# Recognizing a Helical Face with Hydrophobic and Basic Residues: A Minibinder Case Study

The surface covered here combines a greasy helical strip with a basic rim. On the target, Leu72, Met73, Phe76, Val82 and Val83 supply nonpolar area, Phe33 and Tyr30 add aromatic surface from another helix, and Arg29, Arg50, Lys79 and Arg86 bring positive charge. The target is a polyhydroxyalkanoic acid synthase from a Myxococcales bacterium, possibly one domain of it. Every structure and binding effect described here is a computed prediction, not a measurement.

Target sequence: MKISQNYPDLSHEELLRRFKARVDTLLGRYSDFISDRSWVTDTHLRGAGRGVKADLQVRGQRIDVEIKLPLLMRAFRGKVEVVVRRQLEQLAEDSSAAT

Starting minibinder, 83 residues: MKEEEKELEKELEEAEEEYEDFVFLALLKAADLFEKLKSKGSTKGNKKALKEVLEIIKQFMRQLAKLEKRIEEVKKKLKKLKQ

Modelled complex:
């Protein structure tokens, strides 16, 4: 599953700041699911847990997300996509992140 | 009108958050059920266990559909207020 979101109204630095803040919140919220995570670079996060693999990259003013689901979880693929898209949309609308 | 809009926006945020939490809960349960199936091998017990797993997955999908309907209803109310 691959999802991309562009943020033409956000600088790379502001997008990266919002991305890191959102990732910190999500890692804390879903820590029971995530068994392995690593920052490959300052802009590239890999995560794994429960047979799920995730790859998240900030590339300029774009975020690329790839998620691989094991067989039985593929029934939820569409639901997972909805959740990921909502999280990405919220980065564009996060006016309170600066204050 | 402004206060009603704020209440509906809060309700929408709460419903979408609940939806997100339930999706992750369903994935956790699916992972647990999958490991359970792998450990049982190919016996009569495995056939029964598979049927039980599929029924639980159906229940998760039904609950998600209820949450999706609730979210859509709130979105419709907000759209009418903003006309």
């Amino acid at each position: 599953m691959k999802i991309s979101q562009n943020y033409p109204d956000l600088s790379h630095e502001e997008l990266l700041r919002r991305f890191k803040a959102r990732v910190d919140t999500l890692l804390g919220r879903y820590s029971d699911f995530i068994s392995d995570r690593s920052w490959v670079t300052d802009t590239h996060l890999r995560g794994a847990g429960r047979g799920v693999k995730a790859d998240l990259q900030v590339r300029g003013q774009r975020i690329d997300v790839e998620i691989k689901l094991p067989l039985l979880m593929r029934a939820f693929r569409g639901k997972v996509e909805v959740v990921v898209r909502r999280q990405l949309e919220q980065l564009a609308e996060d006016s309170s992140a600066a204050t | 009108m402004k206060e009603e809009e704020k209440e509906l926006e809060k309700e929408l945020e709460e419903a979408e958050e609940e939806y997100e939490d339930f999706v992750f809960l369903a994935l956790l349960k699916a992972a647990d059920l999958f490991e359970k199936l792998k450990s049982k091998g190919s016996t009569k017990g495995n056939k029964k266990a598979l049927k039980e797993v599929l029924e639980i997955i159906k229940q998760f999908m039904r609950q998600l559909a209820k949450l999706e309907k609730r979210i859509e209803e709130v979105k419709k109310k907000l759209k009418k207020l903003k006309q």

Two binder helices form the starting interface. On helix 1, Leu27 sits among the target's Phe33, Met73 and Phe76, while Glu16, Glu17 and Glu20 pair with its arginines. On helix 2, Ile57, Phe60, Met61 and Leu64 cover Phe76, and Glu68 forms a salt bridge with Lys79. This design is the first incumbent.

## 1. Leucine 27 to histidine, phenylalanine 34 to glutamine

This variant, with both substitutions on helix 1, strongly underperforms the incumbent in silico, so the incumbent stays. Leu27 had packed against the target's Phe33, Met73 and Phe76, and Phe34 against its Leu72. The model no longer places the binder reliably, so the new contacts cannot be read. Putting polar groups against nonpolar surface probably contributes, though the two effects are not separated.

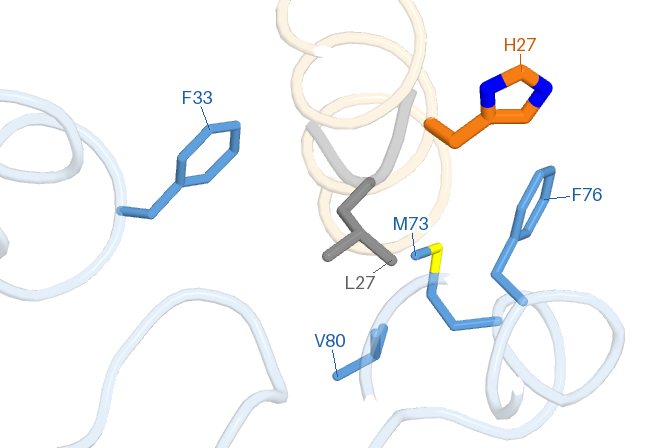
Leucine 27 to histidine near target Phe33, Met73, Phe76 and Val80, with the old side chain gray, the new one orange and target residues blue. Here and below, any dashes link polar atoms that lie close in one sampled model; only those that persist from model to model count as bonds in the text.

## 2. Phenylalanine 34 to glycine

Removing the whole side chain at position 34 of helix 1 is predicted to improve binding, and the variant becomes the incumbent. Phe34 had packed on the target's Leu72; Gly34 only grazes it, while the binder's Val53 on helix 2 now covers that leucine. Perhaps the smaller residue makes room for this replacement contact.

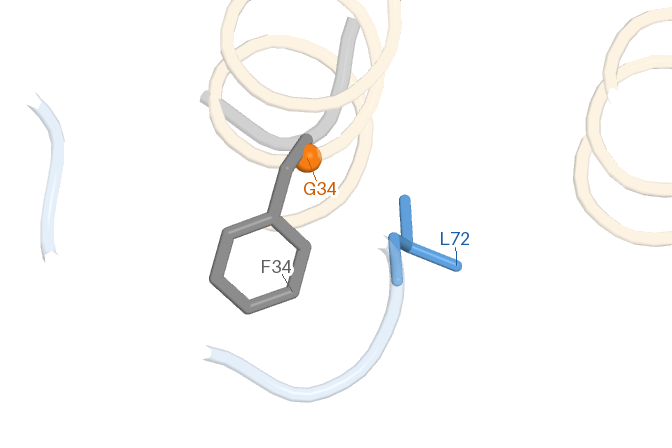
Phenylalanine 34 to glycine beside target Leu72.

## 3. Glutamate 16 to aspartate, tyrosine 19 to phenylalanine, phenylalanine 24 to tyrosine, glutamate 68 to valine

Together, these four substitutions are computed to be highly unfavorable, and the incumbent is kept. Before them, Glu16 paired with the target's Arg86, Tyr19 packed on Val82 and Val83, Phe24 met Tyr30, and Glu68 on helix 2 paired with Lys79. No dependable pose remains to compare. Valine cannot replace the charge of Glu68, a plausible but unisolated part of the loss.

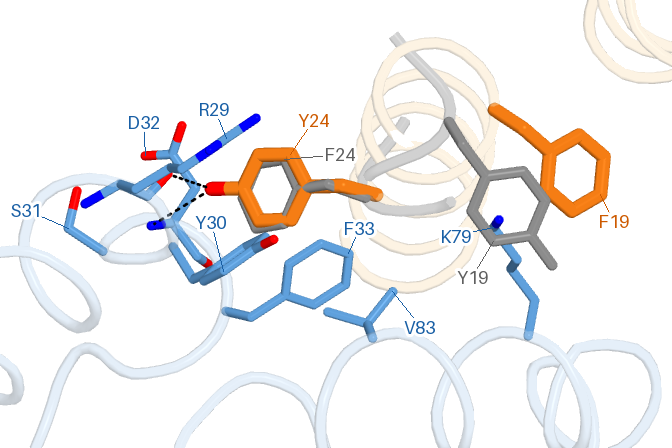
Phenylalanine 24 to tyrosine and tyrosine 19 to phenylalanine, with target residues including Tyr30, Phe33, Lys79 and Val83.

## 4. Leucine 28 to isoleucine, alanine 31 to serine, methionine 61 to tryptophan, leucine 64 to alanine

Two substitutions on each helix leave predicted binding about level with the incumbent, which is retained. Ile28 keeps the contact with the target's Phe33 and adds Arg50; Ser31 still packs on Arg50. Trp61 holds Phe76 and Lys79 and gains a hydrogen bond to the backbone of Ala75, whereas Ala64 keeps Lys79 but loses Phe76. Gains and losses may offset one another, but the set cannot show which matter.

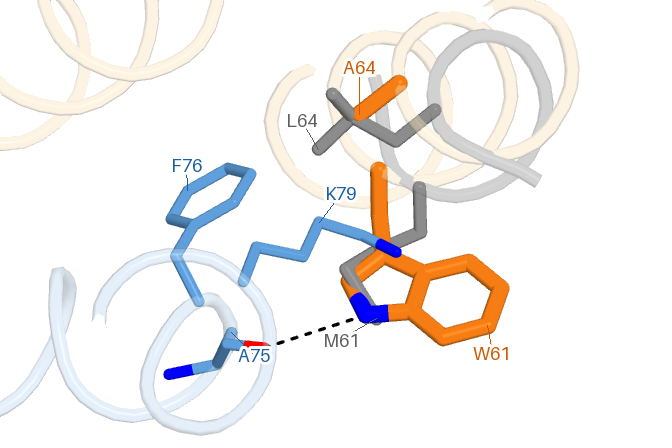
Methionine 61 to tryptophan and leucine 64 to alanine near target Ala75, Phe76 and Lys79.

## 5. Tyrosine 19 to phenylalanine, glutamate 68 to asparagine

This pair is predicted to impair binding severely, so the incumbent does not change. Tyr19 on helix 1 had packed on the target's Val82 and Val83, and Glu68 on helix 2 had held Lys79 through a salt bridge. The model offers no trustworthy placement for either new residue. Asparagine is neutral and cannot restore that charge pairing, but the phenylalanine may also contribute.

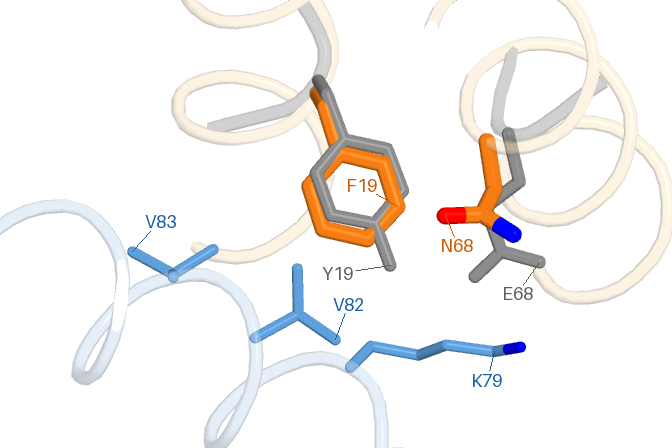
Tyrosine 19 to phenylalanine and glutamate 68 to asparagine, laid onto the earlier design's pose, near target Lys79, Val82 and Val83.

## 6. Leucine 27 to phenylalanine

An aromatic ring at the center of helix 1 makes the variant underperform by a wide margin in silico; the incumbent remains. Leu27 touched the target's Met73, Phe76 and Val80. Phe27 keeps all three and adds Val52 and Leu69, but contacts elsewhere disappear: Glu16 with Arg86, Tyr19 with Val83, and Val53 with Leu72. The larger ring may fit locally only at its neighbors' expense.

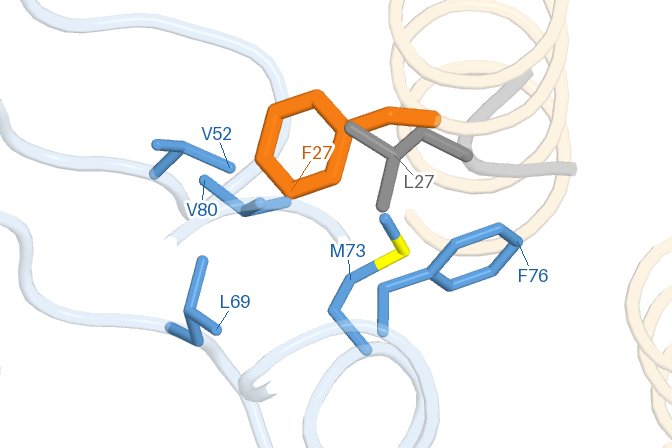
Leucine 27 to phenylalanine near target Val52, Leu69, Met73, Phe76 and Val80.

## 7. Glutamate 13 to glutamine

Near the start of helix 1, this substitution produces essentially no predicted change, and the incumbent carries on. Glu13 made only marginal contact with the target's Arg86, and Gln13 makes no lasting contact at all. With so little interaction to lose, removing the charge has little apparent consequence.

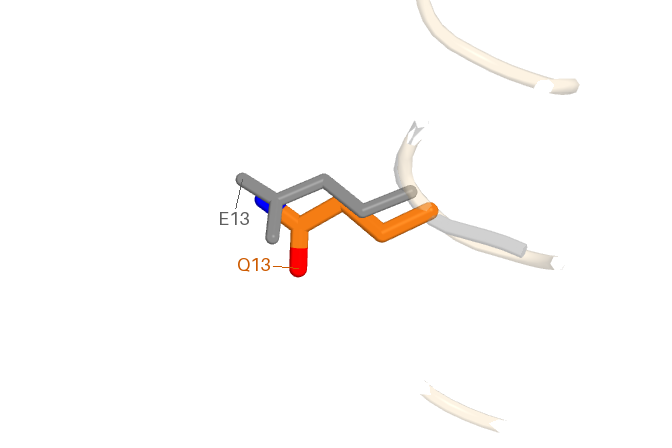
Glutamate 13 to glutamine, with no target residue close enough to be drawn.

## 8. Phenylalanine 60 to tryptophan

Exchanging one aromatic residue for a larger one on helix 2 is computed to be strongly unfavorable, and the incumbent holds. Both Phe60 and Trp60 pack on the target's Phe76, so the listed contacts do not explain the drop. Poor accommodation of the extra bulk is one possibility.

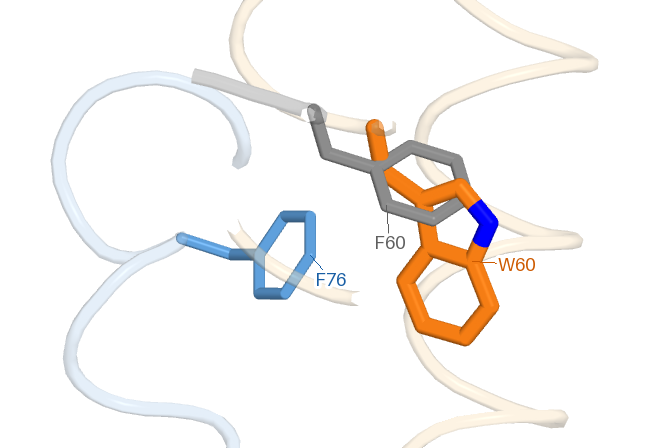
Phenylalanine 60 to tryptophan against target Phe76.

## 9. Leucine 28 to alanine

Trimming this helix 1 side chain yields a variant that outperforms the incumbent in silico and replaces it. Leu28 packed on the target's Phe33; Ala28 does the same and also reaches Arg50. A small nonpolar residue appears sufficient here, perhaps because it allows a closer approach.

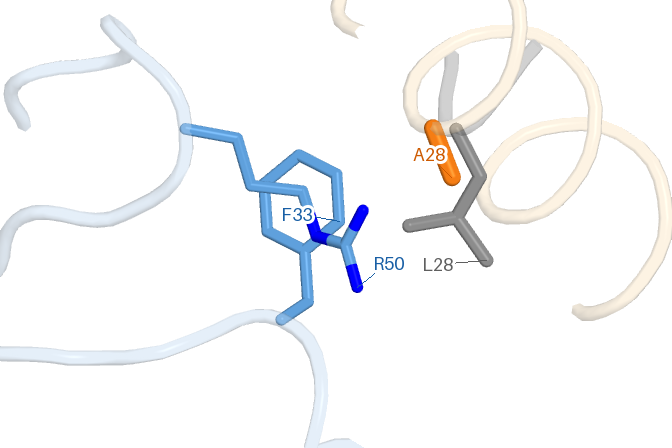
Leucine 28 to alanine near target Phe33 and Arg50.

## 10. Alanine 31 to leucine

Greater bulk at position 31 of helix 1 is predicted to impair binding, leaving the incumbent in place. Ala31 packed on the target's Arg50 alone, while Leu31 also touches Val52, Pro70 and Met73. Other contacts appear too, but Glu17 loses its salt bridge with Arg29, Leu27 its contact with Val80, and Ala28 its contact with Arg50. The added nonpolar area may not repay this disruption.

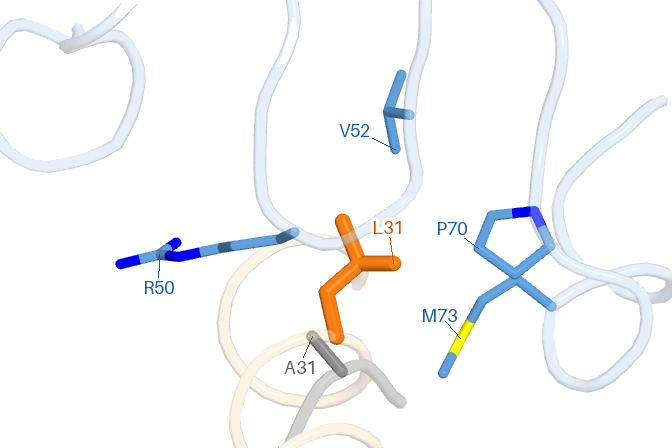
Alanine 31 to leucine near target Arg50, Val52, Pro70 and Met73.

## 11. Alanine 26 to isoleucine

This substitution, also on helix 1, is computed to be unfavorable, and the incumbent survives. Ala26 and Ile26 both pack on the target's Phe76. Around them, however, Val23 loses Val80 and Ala30 loses Leu72. The bulkier side chain may be too large for the space beside Phe76.

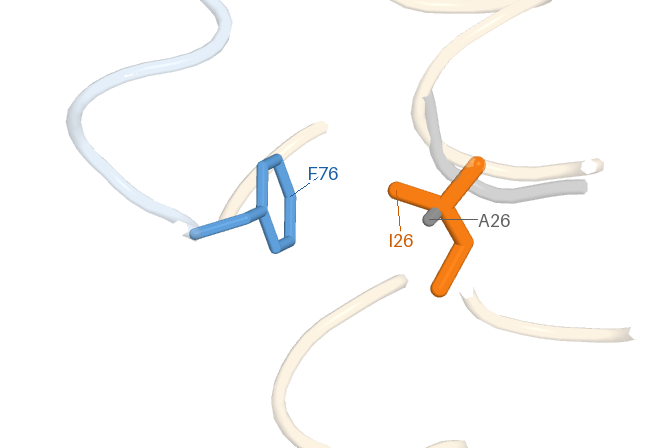
Alanine 26 to isoleucine beside target Phe76.

## 12. Glutamate 13 to leucine

A nonpolar residue at position 13 leaves predicted binding much as it was, so the incumbent is not replaced. In the current design Glu13 has no stable target contact, and Leu13 merely brushes Arg86. The site seems too peripheral for this change in polarity to count for much.

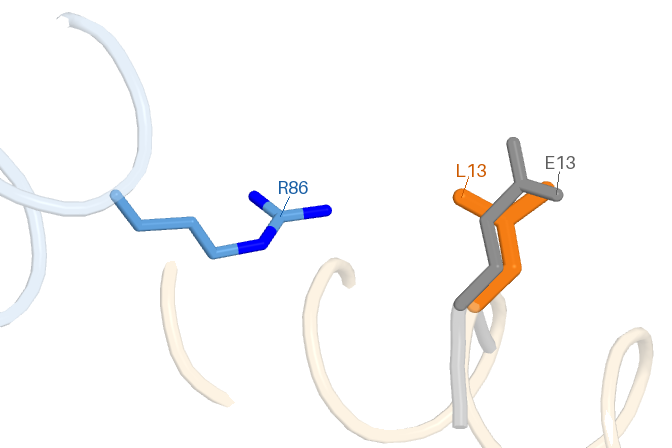
Glutamate 13 to leucine near target Arg86.

## 13. Tyrosine 19 to histidine, glutamate 20 to threonine

Made side by side on helix 1, these substitutions are predicted to improve binding, and the variant becomes the incumbent. Tyr19 had packed on the target's Val82 and Val83; His19 instead packs on and hydrogen-bonds to Arg86. Glu20 had touched Val83 and hydrogen-bonded to Gln87, whereas Thr20 packs on Tyr30 and Val83 and hydrogen-bonds to Arg86. Glu16 trades its salt bridge with Arg86 for a hydrogen bond from its backbone. New polar contacts with Arg86 may help, but credit cannot be divided between the two changes.

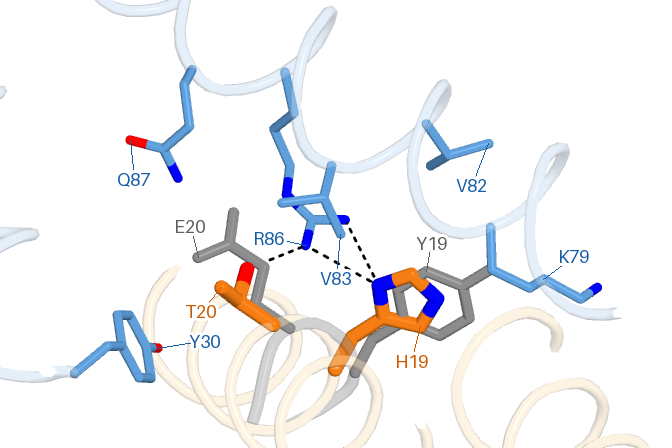
Glutamate 20 to threonine and tyrosine 19 to histidine, with target residues including Tyr30, Val83, Arg86 and Gln87.

## 14. Glutamate 13 to serine, glutamate 17 to glycine, phenylalanine 22 to leucine, lysine 69 to alanine

This set, three substitutions on helix 1 and one on helix 2, outperforms the incumbent in silico and is carried forward. Glu17 gives up its salt bridge with the target's Arg29, and Gly17 only skims Tyr30 and Thr99. Ser13 lightly touches Thr99; positions 22 and 69 have no stable target contact before or after. Meanwhile, Glu16 gains a hydrogen bond to Thr99, Thr20 gains one to that residue's backbone, and Ala30 reaches Met73. These new contacts may outweigh the lost salt bridge, but no single substitution can be credited.

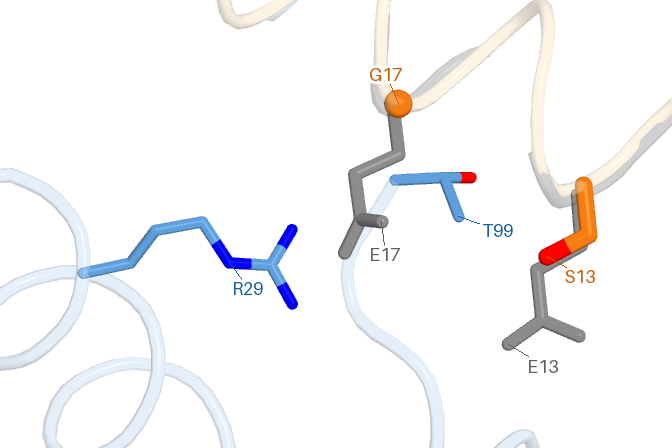
Glutamate 17 to glycine and glutamate 13 to serine near target Arg29 and Thr99.

## 15. Glutamate 16 to glutamine, serine 42 to glycine

One change on helix 1 and one in the loop leave the prediction nearly unchanged, and the incumbent stays. Gln16 reproduces every contact of Glu16: a backbone hydrogen bond to the target's Arg86, a hydrogen bond to Thr99, and packing on both. Position 42 touches nothing on the target in either form. The preserved contacts fit the flat result.

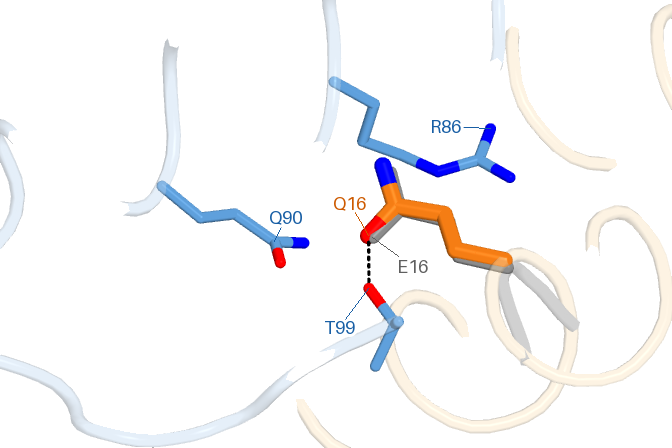
Glutamate 16 to glutamine near target Arg86, Gln90 and Thr99.

## 16. Glutamate 16 to phenylalanine, alanine 30 to aspartate, leucine 33 to valine, leucine 64 to lysine

Combined, these substitutions are computed to be far less favorable than the incumbent, which is kept. Glu16 had engaged the target's Arg86 and Thr99, Ala30 had packed on Leu72 and Met73, Leu33 had grazed Leu72, and Leu64 on helix 2 had covered Phe76 and Lys79. The predicted pose is now too uncertain to interpret. Charges at 30 and 64 would suit nonpolar neighbors poorly, and lysine 64 would also face Lys79's like charge; their separate costs remain unknown.

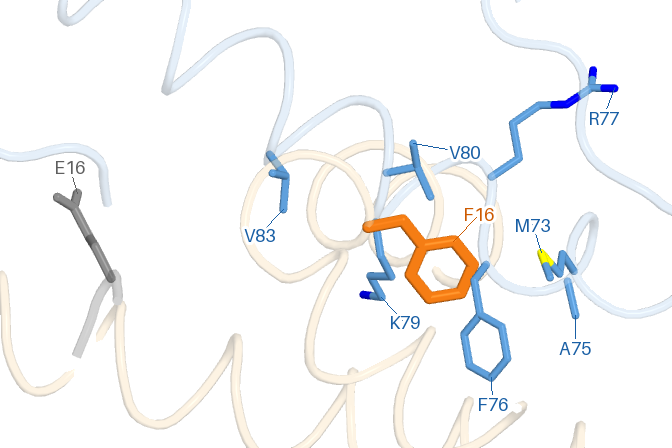
Glutamate 16 to phenylalanine, laid onto the earlier design's pose, with target residues including Phe76, Lys79, Val80 and Val83.

## 17. Glutamate 16 to glutamine

Alone, this helix 1 substitution is predicted to bind about as well as the incumbent, which remains. The backbone hydrogen bond to the target's Arg86, the hydrogen bond to Thr99 and the packing on both persist. Negative charge at position 16 therefore seems dispensable in this context.

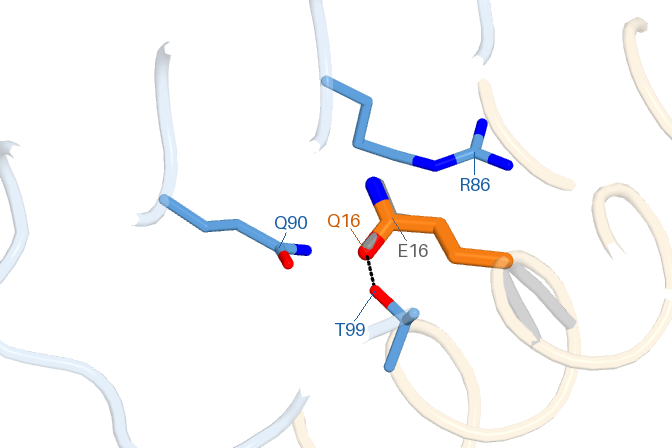
Glutamate 16 to glutamine near target Arg86, Gln90 and Thr99.

## 18. Serine 42 to glycine

Taken by itself, the loop substitution makes no appreciable difference in silico, and the incumbent is unchanged. Neither Ser42 nor Gly42 has a stable target contact, which fits the neutral prediction.

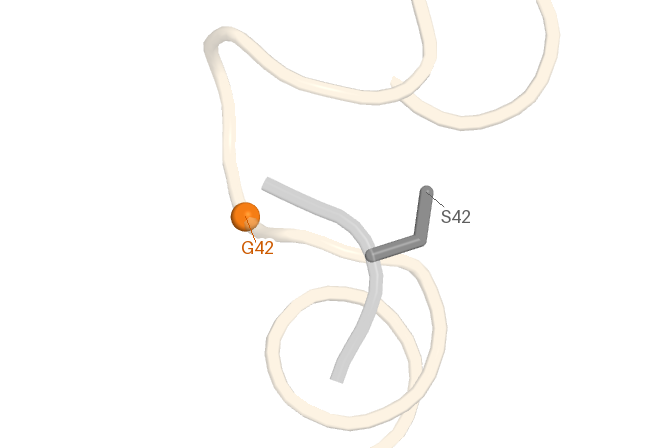
Serine 42 to glycine, with the old binder laid onto the new pose and no target residue close enough to be drawn.

## The final design

The overall best is the variant from section 14, predicted to bind far better than the starting design. It carries every substitution adopted in sections 2, 9, 13 and 14.

Final minibinder: MKEEEKELEKELSEAEGEHTDLVFLALAKAADLGEKLKSKGSTKGNKKALKEVLEIIKQFMRQLAKLEARIEEVKKKLKKLKQ

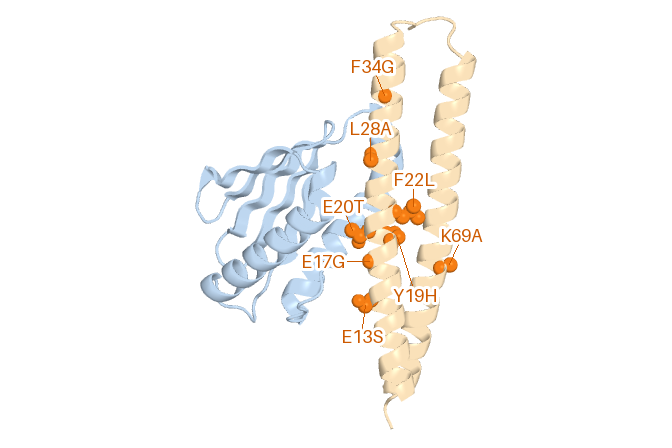
The whole final complex, with the target pale blue, the binder pale orange and side chains that differ from the start shown as orange spheres.

## What this target wants from a binder

The predictions favor a nonpolar core built around the target's Phe76. Leucine is preferred to phenylalanine at binder position 27, and phenylalanine to tryptophan at 60. Ile57, Met61 and Leu64 complete the helix 2 side, although tryptophan 61 and alanine 64 were tolerated together.

Helix 1 calls for small residues where it lies close to the target. Alanine is favored over isoleucine at 26, over leucine at 28 and over leucine at 31, while glycine is favored over phenylalanine at 34. More contacts do not guarantee a better prediction: larger residues at 27 and 31 gained some while disturbing others.

Along the polar edge, histidine 19 and threonine 20 are favored as a pair for engaging Arg86. Position 16 accepts glutamate or glutamine, both of which reach Arg86 and Thr99. Glutamate 68 is worth keeping opposite Lys79, though its replacements were tested only alongside other changes. Positions 13 and 42 offer little leverage.

The main things to avoid are extra bulk in the tight helix 1 positions and polar or charged groups facing the nonpolar strip. The second caution is the more tentative, because those substitutions were tested only in combination.